# Fitting a nanobody to the strands of a DUF1573 protein

A surface built mostly of β-strands poses a mixed chemical problem. A binder must cover nonpolar side chains, satisfy any polar groups it buries and accommodate the charges on nearby loops. Here that surface belongs to a DUF1573 domain-containing protein from an unclassified Prevotella, and the binder is a nanobody.

Target sequence: MKIHCGRIGIIVFFMCIVYSSCTKNKQKSLVLSKYECNFGKVRHGVLCADFVKLYNKGKKDIRVSRVGGDCGCTTVLIDRRIIVPGDSTVLHFSLDTKEKIGKIVNYIIIEANTDSVVHYVRLLATVE

Starting nanobody: QVQLQESGGGLVQAGGSLRLSCAASGRTFSIFAMGWFRQAPGKEREFVAAIYWNTGSTKYVDSVKGRFTISRDNSKNTVYLEMNSLKPEDTAVYYCGAYLAGGGLADDAGAYDYWGQGTQVTVSS

Structure prediction before any mutation:
């Protein structure tokens, strides 16, 4: 950026940056493309499948140590356990509605070497 | 119980092509993903490609991107690996694996529940 903005503008801009930095909260290093997946109304026996992207917004490698569901009805497979800074991976999942009826709430559980060790994706469906 | 049978291996010259097939039988409605792995003599089994059964999403190891294509035919419960521009480094026994349930990593052979017997691919220079 050229300094065509003038000297006064630079000083004001510099002071605003300092104040903004003082108010910044700690940013999460692992960011998900979504934290909830709602399949809506589905017939029983339908296998509901989708995916979530995991982004490394931090400055260090993220290692995913475990992925899974809160029940045997949820299947999870992640493409890659190590996510370098600025990169992403895809977590694929399904929810088996075979022996379910009514409103269900299930969770995908992701464990990683991040400040918050545990991350969740909530899965919703109404099985009829 | 899922049974897997690979076919389509053989001897081919460098630059050539082969198409591997993996036919699945048994409780195939339970399959979440299918993968191809390969094992050269004296080496550990390494990931080549995977396909997620219901979505058709695919994943490849970097060394085969642009040369190999994984695909499926759900009506035949069969997964294919189309291998083009083959190199001597691709020489290995190719194994088809099936991932049914739980949590795991697509490129980790230990995550897969069932395996075929393998098919030999030999690429001569």
């Amino acid at each position: 950026m050229k300094i065509h903005c003038g000297r006064i503008g630079i000083i004001v801009f510099f002071m605003c940056i300092v104040y903004s930095s003082c108010t910044k909260n700690k940013q999460k290093s692992l960011v998900l493309s979504k934290y909830e997946c709602n399949f809506g109304k589905v017939r029983h026996g339908v296998l509901c499948a989708d995916f979530v992207k995991l982004y490394n917004k931090g400055k260090k490698d993220i290692r995913v140590s475990r992925v899974g569901g809160d029940c045997g009805c949820t299947t999870v497979l992640i493409d890659r356990r190590i996510i370098v800074p600025g990169d992403s991976t895809v977590l694929h999942f399904s929810l088996d509605t075979k022996e379910k009826i009514g409103k269900i709430v299930n969770y995908i559980i992701i464990e990683a070497n991040t400040d918050s060790v545990v991350h969740y994706v909530r899965l919703l469906a109404t099985v009829e | 119980q899922v049974q897997l049978q690979e076919s389509g291996g053989g001897l081919v010259q460098a630059g050539g092509s082969l198409r591997l097939s993996c036919a699945a039988s048994g409780r195939t409605f339970s399959i979440f993903a299918m993968g191809w792995f390969r094992q050269a003599p004296g080496k550990e089994r390494e990931f080549v490609a995977a396909i997620y059964w219901n979505t058709g999403s695919t994943k490849y190891v970097d060394s085969v991107k642009g040369r190999f294509t994984i695909s499926r035919d759900n009506s035949k419960n069969t997964v294919y690996l189309e291998m083009n521009s083959l190199k001597p480094e691709d020489t290995a026994v190719y194994y088809c694996g099936a991932y049914l349930a739980g949590g795991g990593l697509a490129d980790d052979a230990g995550a897969y529940d069932y395996w075929g017997q393998g098919t030999q691919v030999t690429v001569s220079s």

Every structure and binding outcome here is computed, and none comes from measurement. Numbering runs sequentially along each chain, without an antibody scheme. Mutations are always in the binder, within its loops CDR1, CDR2 and CDR3. Each step is compared with the parent sequence, meaning the best design so far.

## CDR3, CDR2 and the strand around target Val76

Q: Step 1. Is predicted binding up, down or flat after Phe29Ser in CDR1 and Gly103Val in CDR3?

A: Up, and both mutations enter the parent sequence. The starting nanobody has no reliable placement on the target, whereas this one settles with Val103 against target Val67, Gly68 and Val76. Ser29 makes no consistent contact. Covering that nonpolar patch plausibly helps, though neither mutation is tested alone.

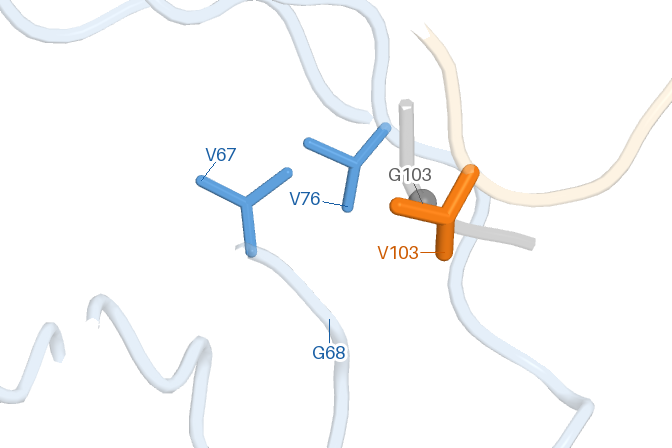
Gly103Val beside target Val67, Gly68 and Val76, with the old residue gray, the new one orange and the target blue. Only one of the repeated predictions is pictured each time, with dashes for its possible hydrogen bonds; the discussion ignores those that don't recur across predictions.

Q: Step 2. Are Tyr52Val in CDR2 and Val103Ala together favourable or unfavourable for modelled binding?

A: Strongly unfavourable, so the parent sequence stays. In the parent, Tyr52 lies against target Leu77 and His92 and hydrogen-bonds to target Asp79, while Val103 covers its nonpolar patch. With both side chains shortened, no convincing complex emerges, and the blame cannot be divided.

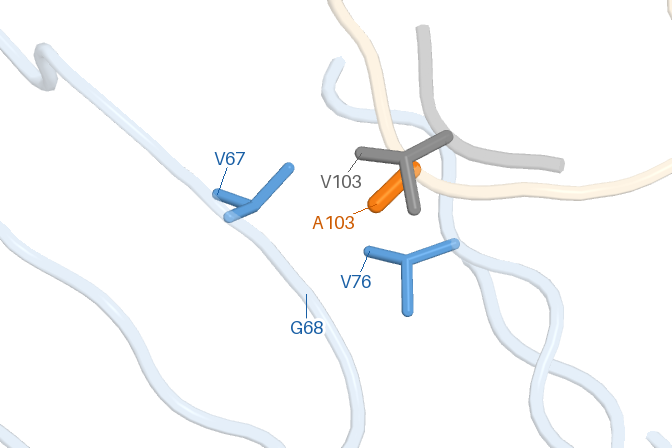
Val103Ala with target Val67, Gly68 and Val76.

Q: Step 3. Does predicted binding rise after Asn54Tyr in CDR2 and Ala106Tyr in CDR3?

A: No, it falls sharply, and both are discarded. Binder Asn54 ordinarily touches target Ala49, while binder Ala106 meets target Leu77 and shares a backbone hydrogen bond with target Ile78. The variant has no dependable placement, perhaps because one or both rings lack room.

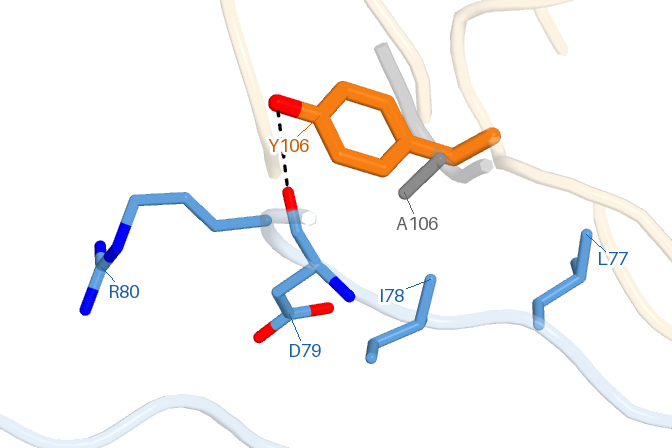
Ala106Tyr near target Leu77, Ile78, Asp79 and Arg80.

Q: Step 4. In your view, do Tyr52Asn, Gly102Ile, Val103Asn and Gly104Tyr push expected affinity up or down?

A: Far down, and none is kept. The parent's Gly102 pairs its backbone with target Val76, and its Gly104 with target Val76 and Ile78, much as neighbouring strands do. Bulky replacements may obstruct this pairing, but two other contact residues also change, so the loss of a defined complex has several possible causes.

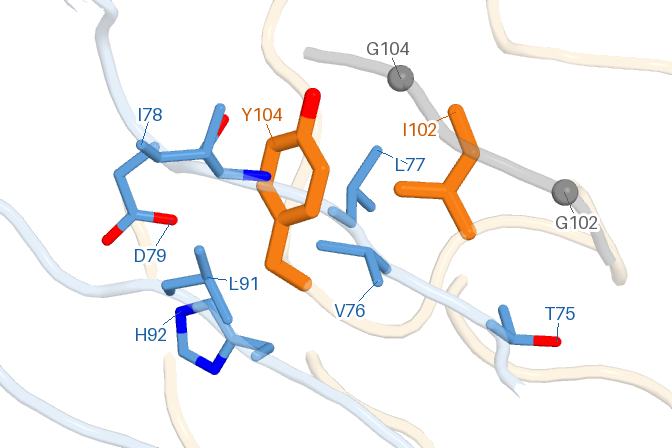
Gly102Ile and Gly104Tyr laid onto the parent's pose, along target Thr75 to Asp79.

Q: Step 5. What effect do Tyr99His and Leu105Asp, both in CDR3, have on computed affinity?

A: Affinity increases, and both are carried forward. His99 retains tyrosine's contact with target Leu77 but gives up those with target Thr75 and the Val76 backbone. Where Leu105 lay against target Ile78, Arg80 and Arg81, Asp105 forms a salt bridge with Arg81.

Binder Gly102 also gains a hydrogen bond to target Thr75, and binder Lys59 no longer sits near the like charge of target Arg80. Better charge matching is a reasonable explanation, although His99 may contribute.

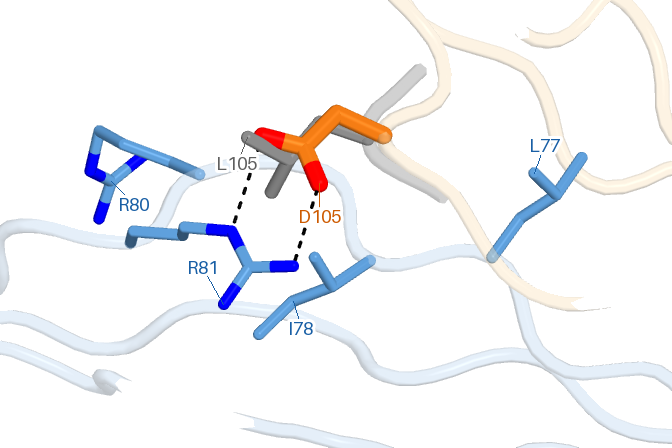
Leu105Asp with target Leu77, Ile78, Arg80 and Arg81.

## Around target Leu77, His92 and Val67

Q: Step 6. Up, down or flat: predicted binding after Tyr52Gln alone?

A: Far down, leaving the parent sequence unchanged. The ring that meets target Leu77, His92 and Asp79 is gone, and the nanobody can no longer be placed reliably. In this background, a flexible, polar amide seems a poor substitute on a partly nonpolar surface.

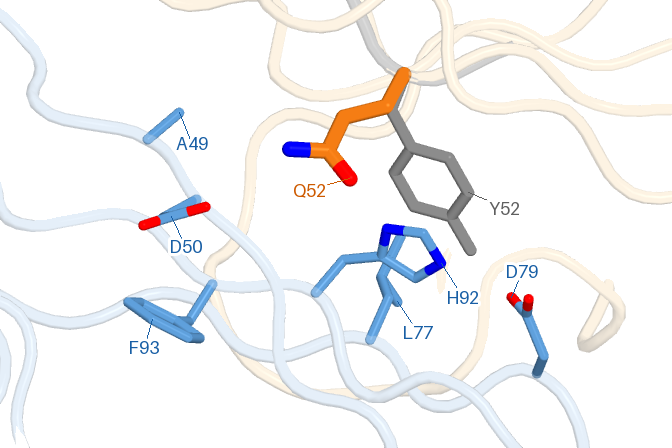
Tyr52Gln superimposed on the parent's pose, near target Leu77, Asp79 and His92.

Q: Step 7. Is Val103Gln favourable or unfavourable for modelled binding?

A: Unfavourable, so valine stays. Glutamine reaches the same target residues, Val67, Gly68 and Val76, so the contacts alone do not explain the decline. One possibility is the cost of stripping water from an amide to set it against nonpolar atoms.

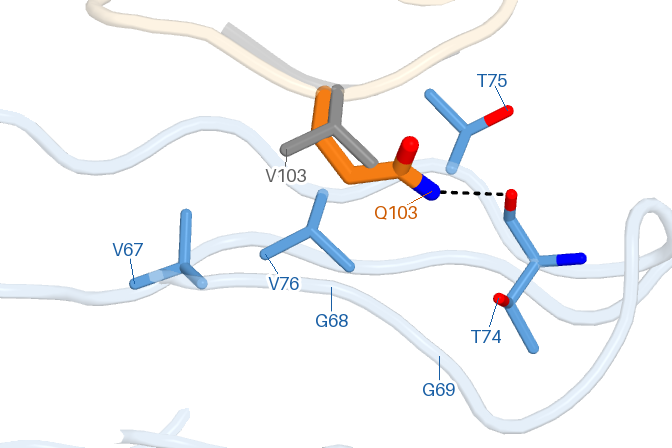
Val103Gln with target Val67, Gly68, Val76 and their neighbours.

Q: Step 8. Does computed binding rise after Phe32Val in CDR1, Asn54Ile and Thr55Ile in CDR2, and Gly102Ser in CDR3?

A: No, it drops steeply, and the set is rejected. The parent's Phe32 spans target Thr75, Leu77 and His92 to Ser94. Its Asn54 and Thr55 sit around target Ala49, and its Gly102 bonds to target Thr75 and Val76. Altering all three loops leaves no credible arrangement and no single culprit.

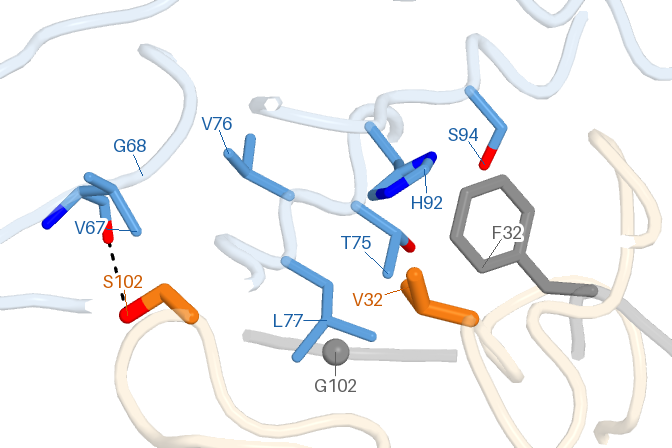
Phe32Val and Gly102Ser near target Thr75, Val76, Leu77 and His92.

Q: Step 9. Which way would you expect Ser57Tyr in CDR2 and Gly104Trp to push affinity?

A: Far down in the prediction, so neither survives. Ser57 only grazes target Phe51 and His92, whereas Gly104 pairs with the target backbone. Tryptophan crowding that pairing could explain why the variant finds no settled position, though tyrosine's share is unknown.

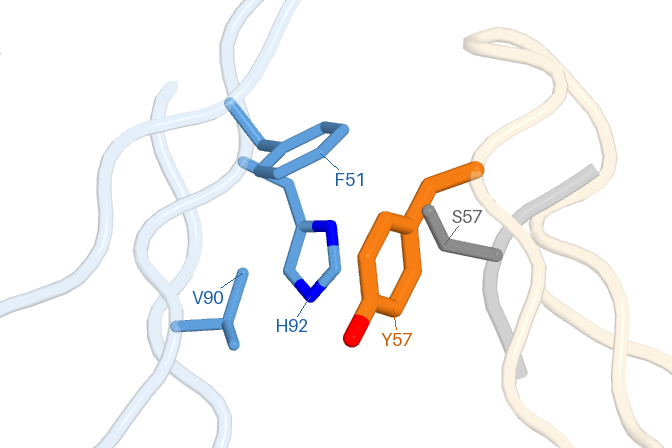
Ser57Tyr beside target Phe51, Val90 and His92.

Q: Step 10. How does Ala33Val in CDR1 affect modelled affinity?

A: Affinity decreases, and alanine is retained. Valine turns a glancing contact with target Leu77 into a fuller one, but binder Val103 loses touch with target Val76. Added bulk under one loop may shift another out of place.

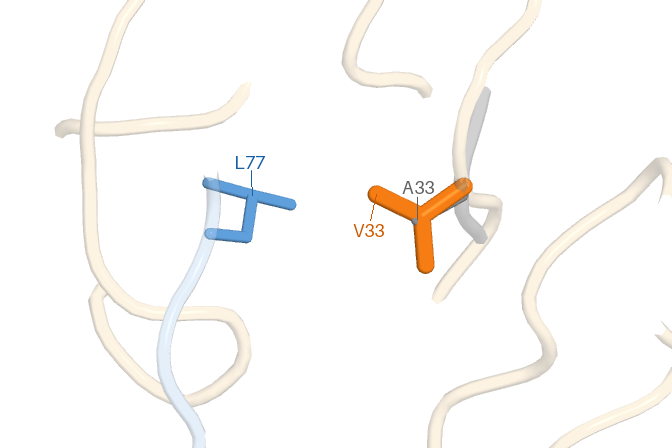
Ala33Val next to target Leu77.

Q: Step 11. Is predicted binding up, down or flat after Tyr52Ile, Gly102Asn, Val103Ile and Gly104Asp?

A: Far down, and the parent sequence stands. As in step 4, both glycines that pair with the target strand acquire side chains, and the binding geometry becomes uncertain. Disrupted pairing is plausible, but the two isoleucines cannot be judged separately.

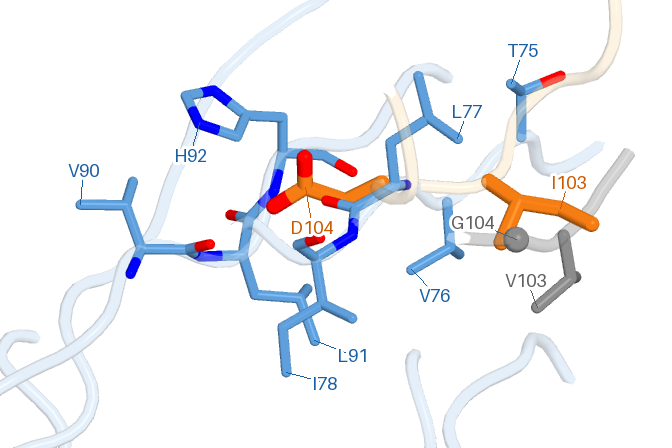
Val103Ile and Gly104Asp laid onto the parent's pose, near target Thr75 to Ile78 and Val90 to His92.

Q: Step 12. Taken together, are Phe32Leu, Ser57Trp, Leu100Val and Val103Ala favourable or unfavourable for computed binding?

A: Favourable, and all four join the parent sequence. Trp57 rests on target Phe51, Val90 and His92, a patch serine hardly reached. In CDR3, Val100 makes a backbone hydrogen bond to target Thr75, which Leu100 only skimmed, and binder His99 now touches that threonine too.

Other contacts shrink. Leu32 keeps target Thr75, Leu77 and Phe93 but releases His92 and Ser94, while Ala103 keeps only target Val67. Binder Gly102 loses its bond to target Thr75, and binder Thr55 leaves target Asp50. The broad tryptophan ring may outweigh these losses, but the gain belongs to the set.

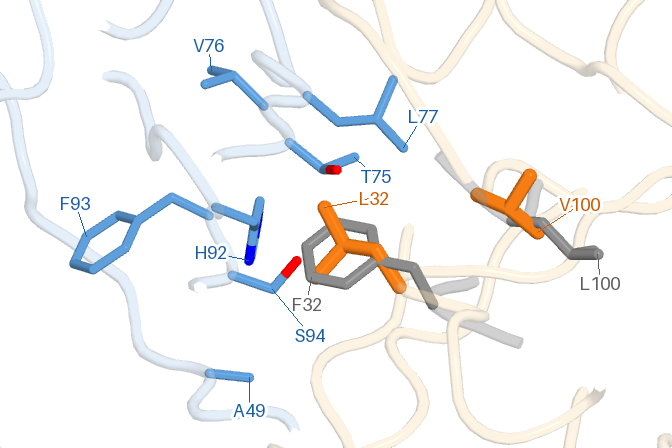
Phe32Leu and Leu100Val with target Thr75, Leu77, His92 and Phe93.

## The strand leading to target Asp79

Q: Step 13. Does predicted binding rise after Leu32Phe and Ala106Lys?

A: No, it falls, and both are dropped. Phe32 regains target His92 and Ser94. Lys106 preserves the backbone bond with target Ile78 and also touches target Asp79, hydrogen-bonding to its backbone. Binder Lys59 trades its own bond to that backbone for a salt bridge with Asp79. These apparently richer contacts do not explain the decline.

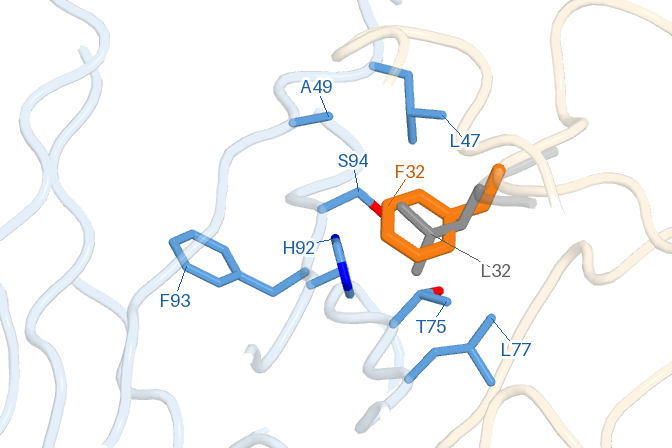
Leu32Phe among target Thr75, Leu77, His92, Phe93 and Ser94.

Q: Step 14. In your opinion, does Gly104Asp alone move modelled affinity up or down?

A: Far down, so glycine remains. The parent's backbone bonds to target Val76 and Ile78 give way to an ill-defined complex. This isolates position 104, where close strand pairing probably leaves little room for a charged side chain or needs glycine's backbone freedom.

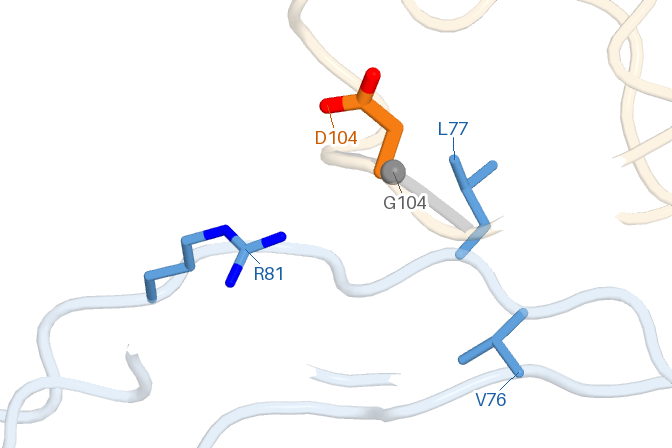
Gly104Asp with target Val76, Leu77 and Arg81.

Q: Step 15. What does Tyr52Val alone do to computed affinity?

A: Affinity increases greatly, and Val52 enters the parent sequence. Valine keeps contact with target His92 while surrendering target Leu77 and the hydrogen bond to Asp79. Binder Trp57 exchanges target Phe51 for Asp79, binder Lys59 replaces simple contact with that aspartate by a salt bridge, and binder Ala103 reaches target Val76.

Val52 and Ala103 fare badly together in step 2, so their surroundings matter. Perhaps, with Trp57 present, a compact nonpolar residue lets the loop settle better, although positions 32, 99, 100 and 105 also differ.

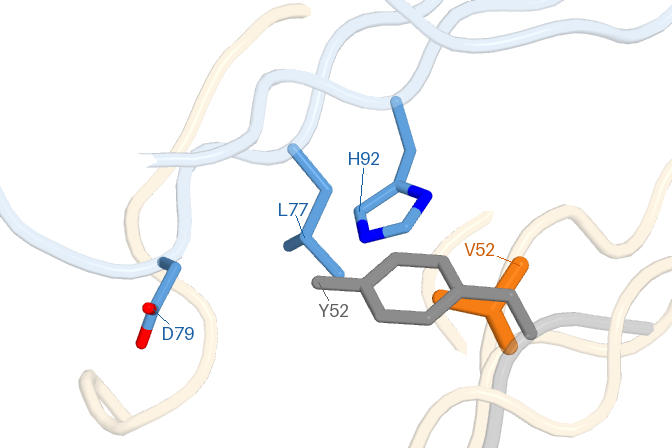
Tyr52Val beside target Leu77, Asp79 and His92.

## CDR1 and the neighbouring loops

Q: Step 16. Up, down or flat: predicted binding after Leu32Arg, Ala33Thr, Lys59Arg and Gly102Ala?

A: Far down, and none is adopted. In the parent, Leu32 nestles against target Thr75, Val76, His92 and Phe93, and Ala33 brushes target Leu77. Binder Lys59 holds target Asp79, and binder Gly102 pairs with target Val76. The variant lacks a trustworthy placement. A buried charge at 32 or crowding at 102 could be responsible, but neither is isolated.

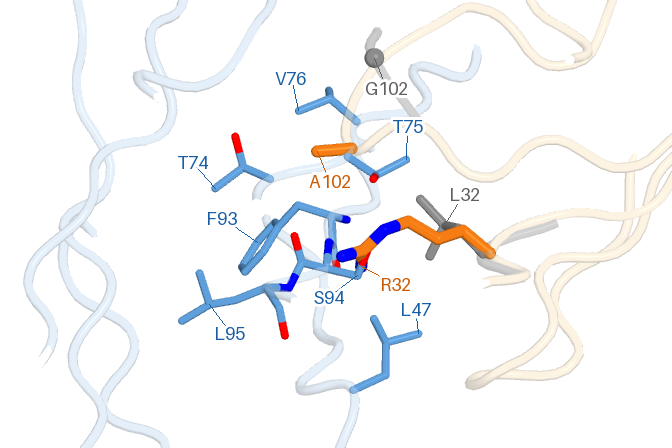
Leu32Arg and Gly102Ala superimposed on the parent's pose, near target Thr75, Val76 and Phe93.

Q: Step 17. Is Ser29Ala favourable or unfavourable for modelled binding?

A: Neither; it looks neutral, and serine stays. Both residues make only fleeting contact with target Leu47, which suggests that the hydroxyl contributes little.

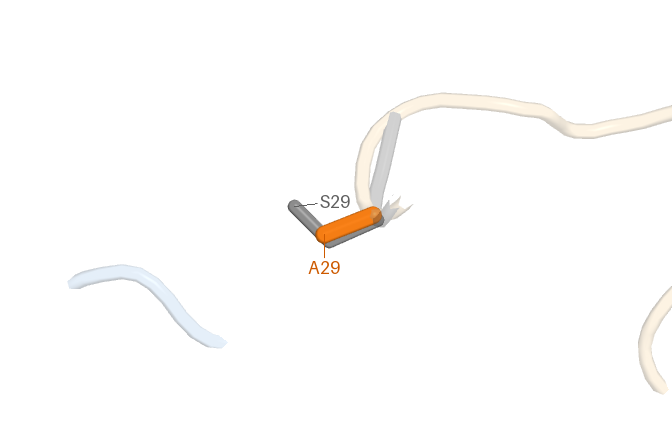
Ser29Ala, with no target residue close enough to draw.

Q: Step 18. Does predicted binding rise after Ser29Gly and Ala106Pro?

A: No, it falls a long way, and the parent sequence is kept. Gly29 still brushes target Leu47. Pro106 keeps target Leu77 and adds Asp79, but the backbone hydrogen bond with target Ile78 disappears. Proline has no amide hydrogen and restricts backbone shape, making it the likelier cause, though Gly29 may contribute.

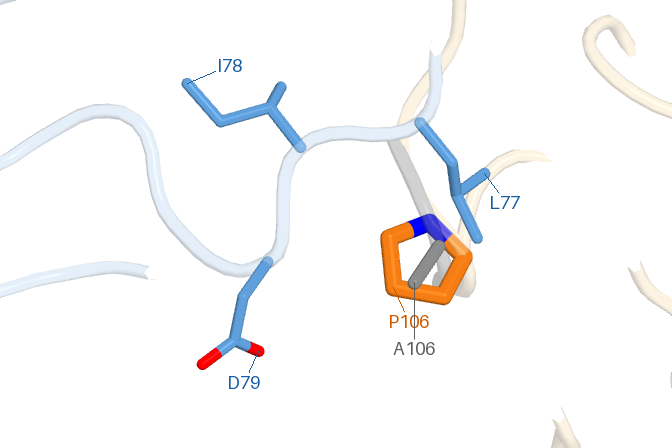
Ala106Pro with target Leu77, Ile78 and Asp79.

## The whole interface

The best design is the one from step 15, predicted to bind far better than the start and modelled with a confident interface. It carries Phe29Ser, Phe32Leu, Tyr52Val, Ser57Trp, Tyr99His, Leu100Val, Gly103Ala and Leu105Asp.

Final nanobody: QVQLQESGGGLVQAGGSLRLSCAASGRTSSILAMGWFRQAPGKEREFVAAIVWNTGWTKYVDSVKGRFTISRDNSKNTVYLEMNSLKPEDTAVYYCGAHVAGAGDADDAGAYDYWGQGTQVTVSS

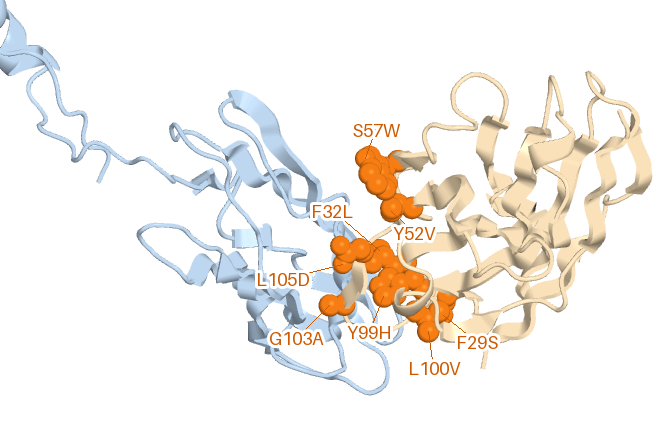
The final complex, with the target pale blue, the binder pale orange and side chains that differ from the start as orange spheres.

Above all, the predictions favour a CDR3 whose backbone pairs with target Val76 and Ile78, using glycines at 102 and 104 and alanine at 106. Binder His99 and Val100 add contacts around target Thr75. A small nonpolar residue at 103 suits target Val67 and Val76. Complementary charges complete this stretch, with binder Asp105 facing target Arg81 and binder Lys59 facing target Asp79.

Around target His92, the favoured combination is leucine at binder position 32, compact valine at 52 and a broad tryptophan at 57, with binder Asn54 touching target Ala49. Position 29 accepts serine or alanine about equally.

The predictions argue against glutamine at 52 or 103, valine at 33 and aspartate at 104. Less directly, they discourage proline at 106 and other replacements of the pairing glycines. Choose side chains that leave the backbone pairing intact and suit their neighbours, since extra contact alone does not ensure better predicted binding.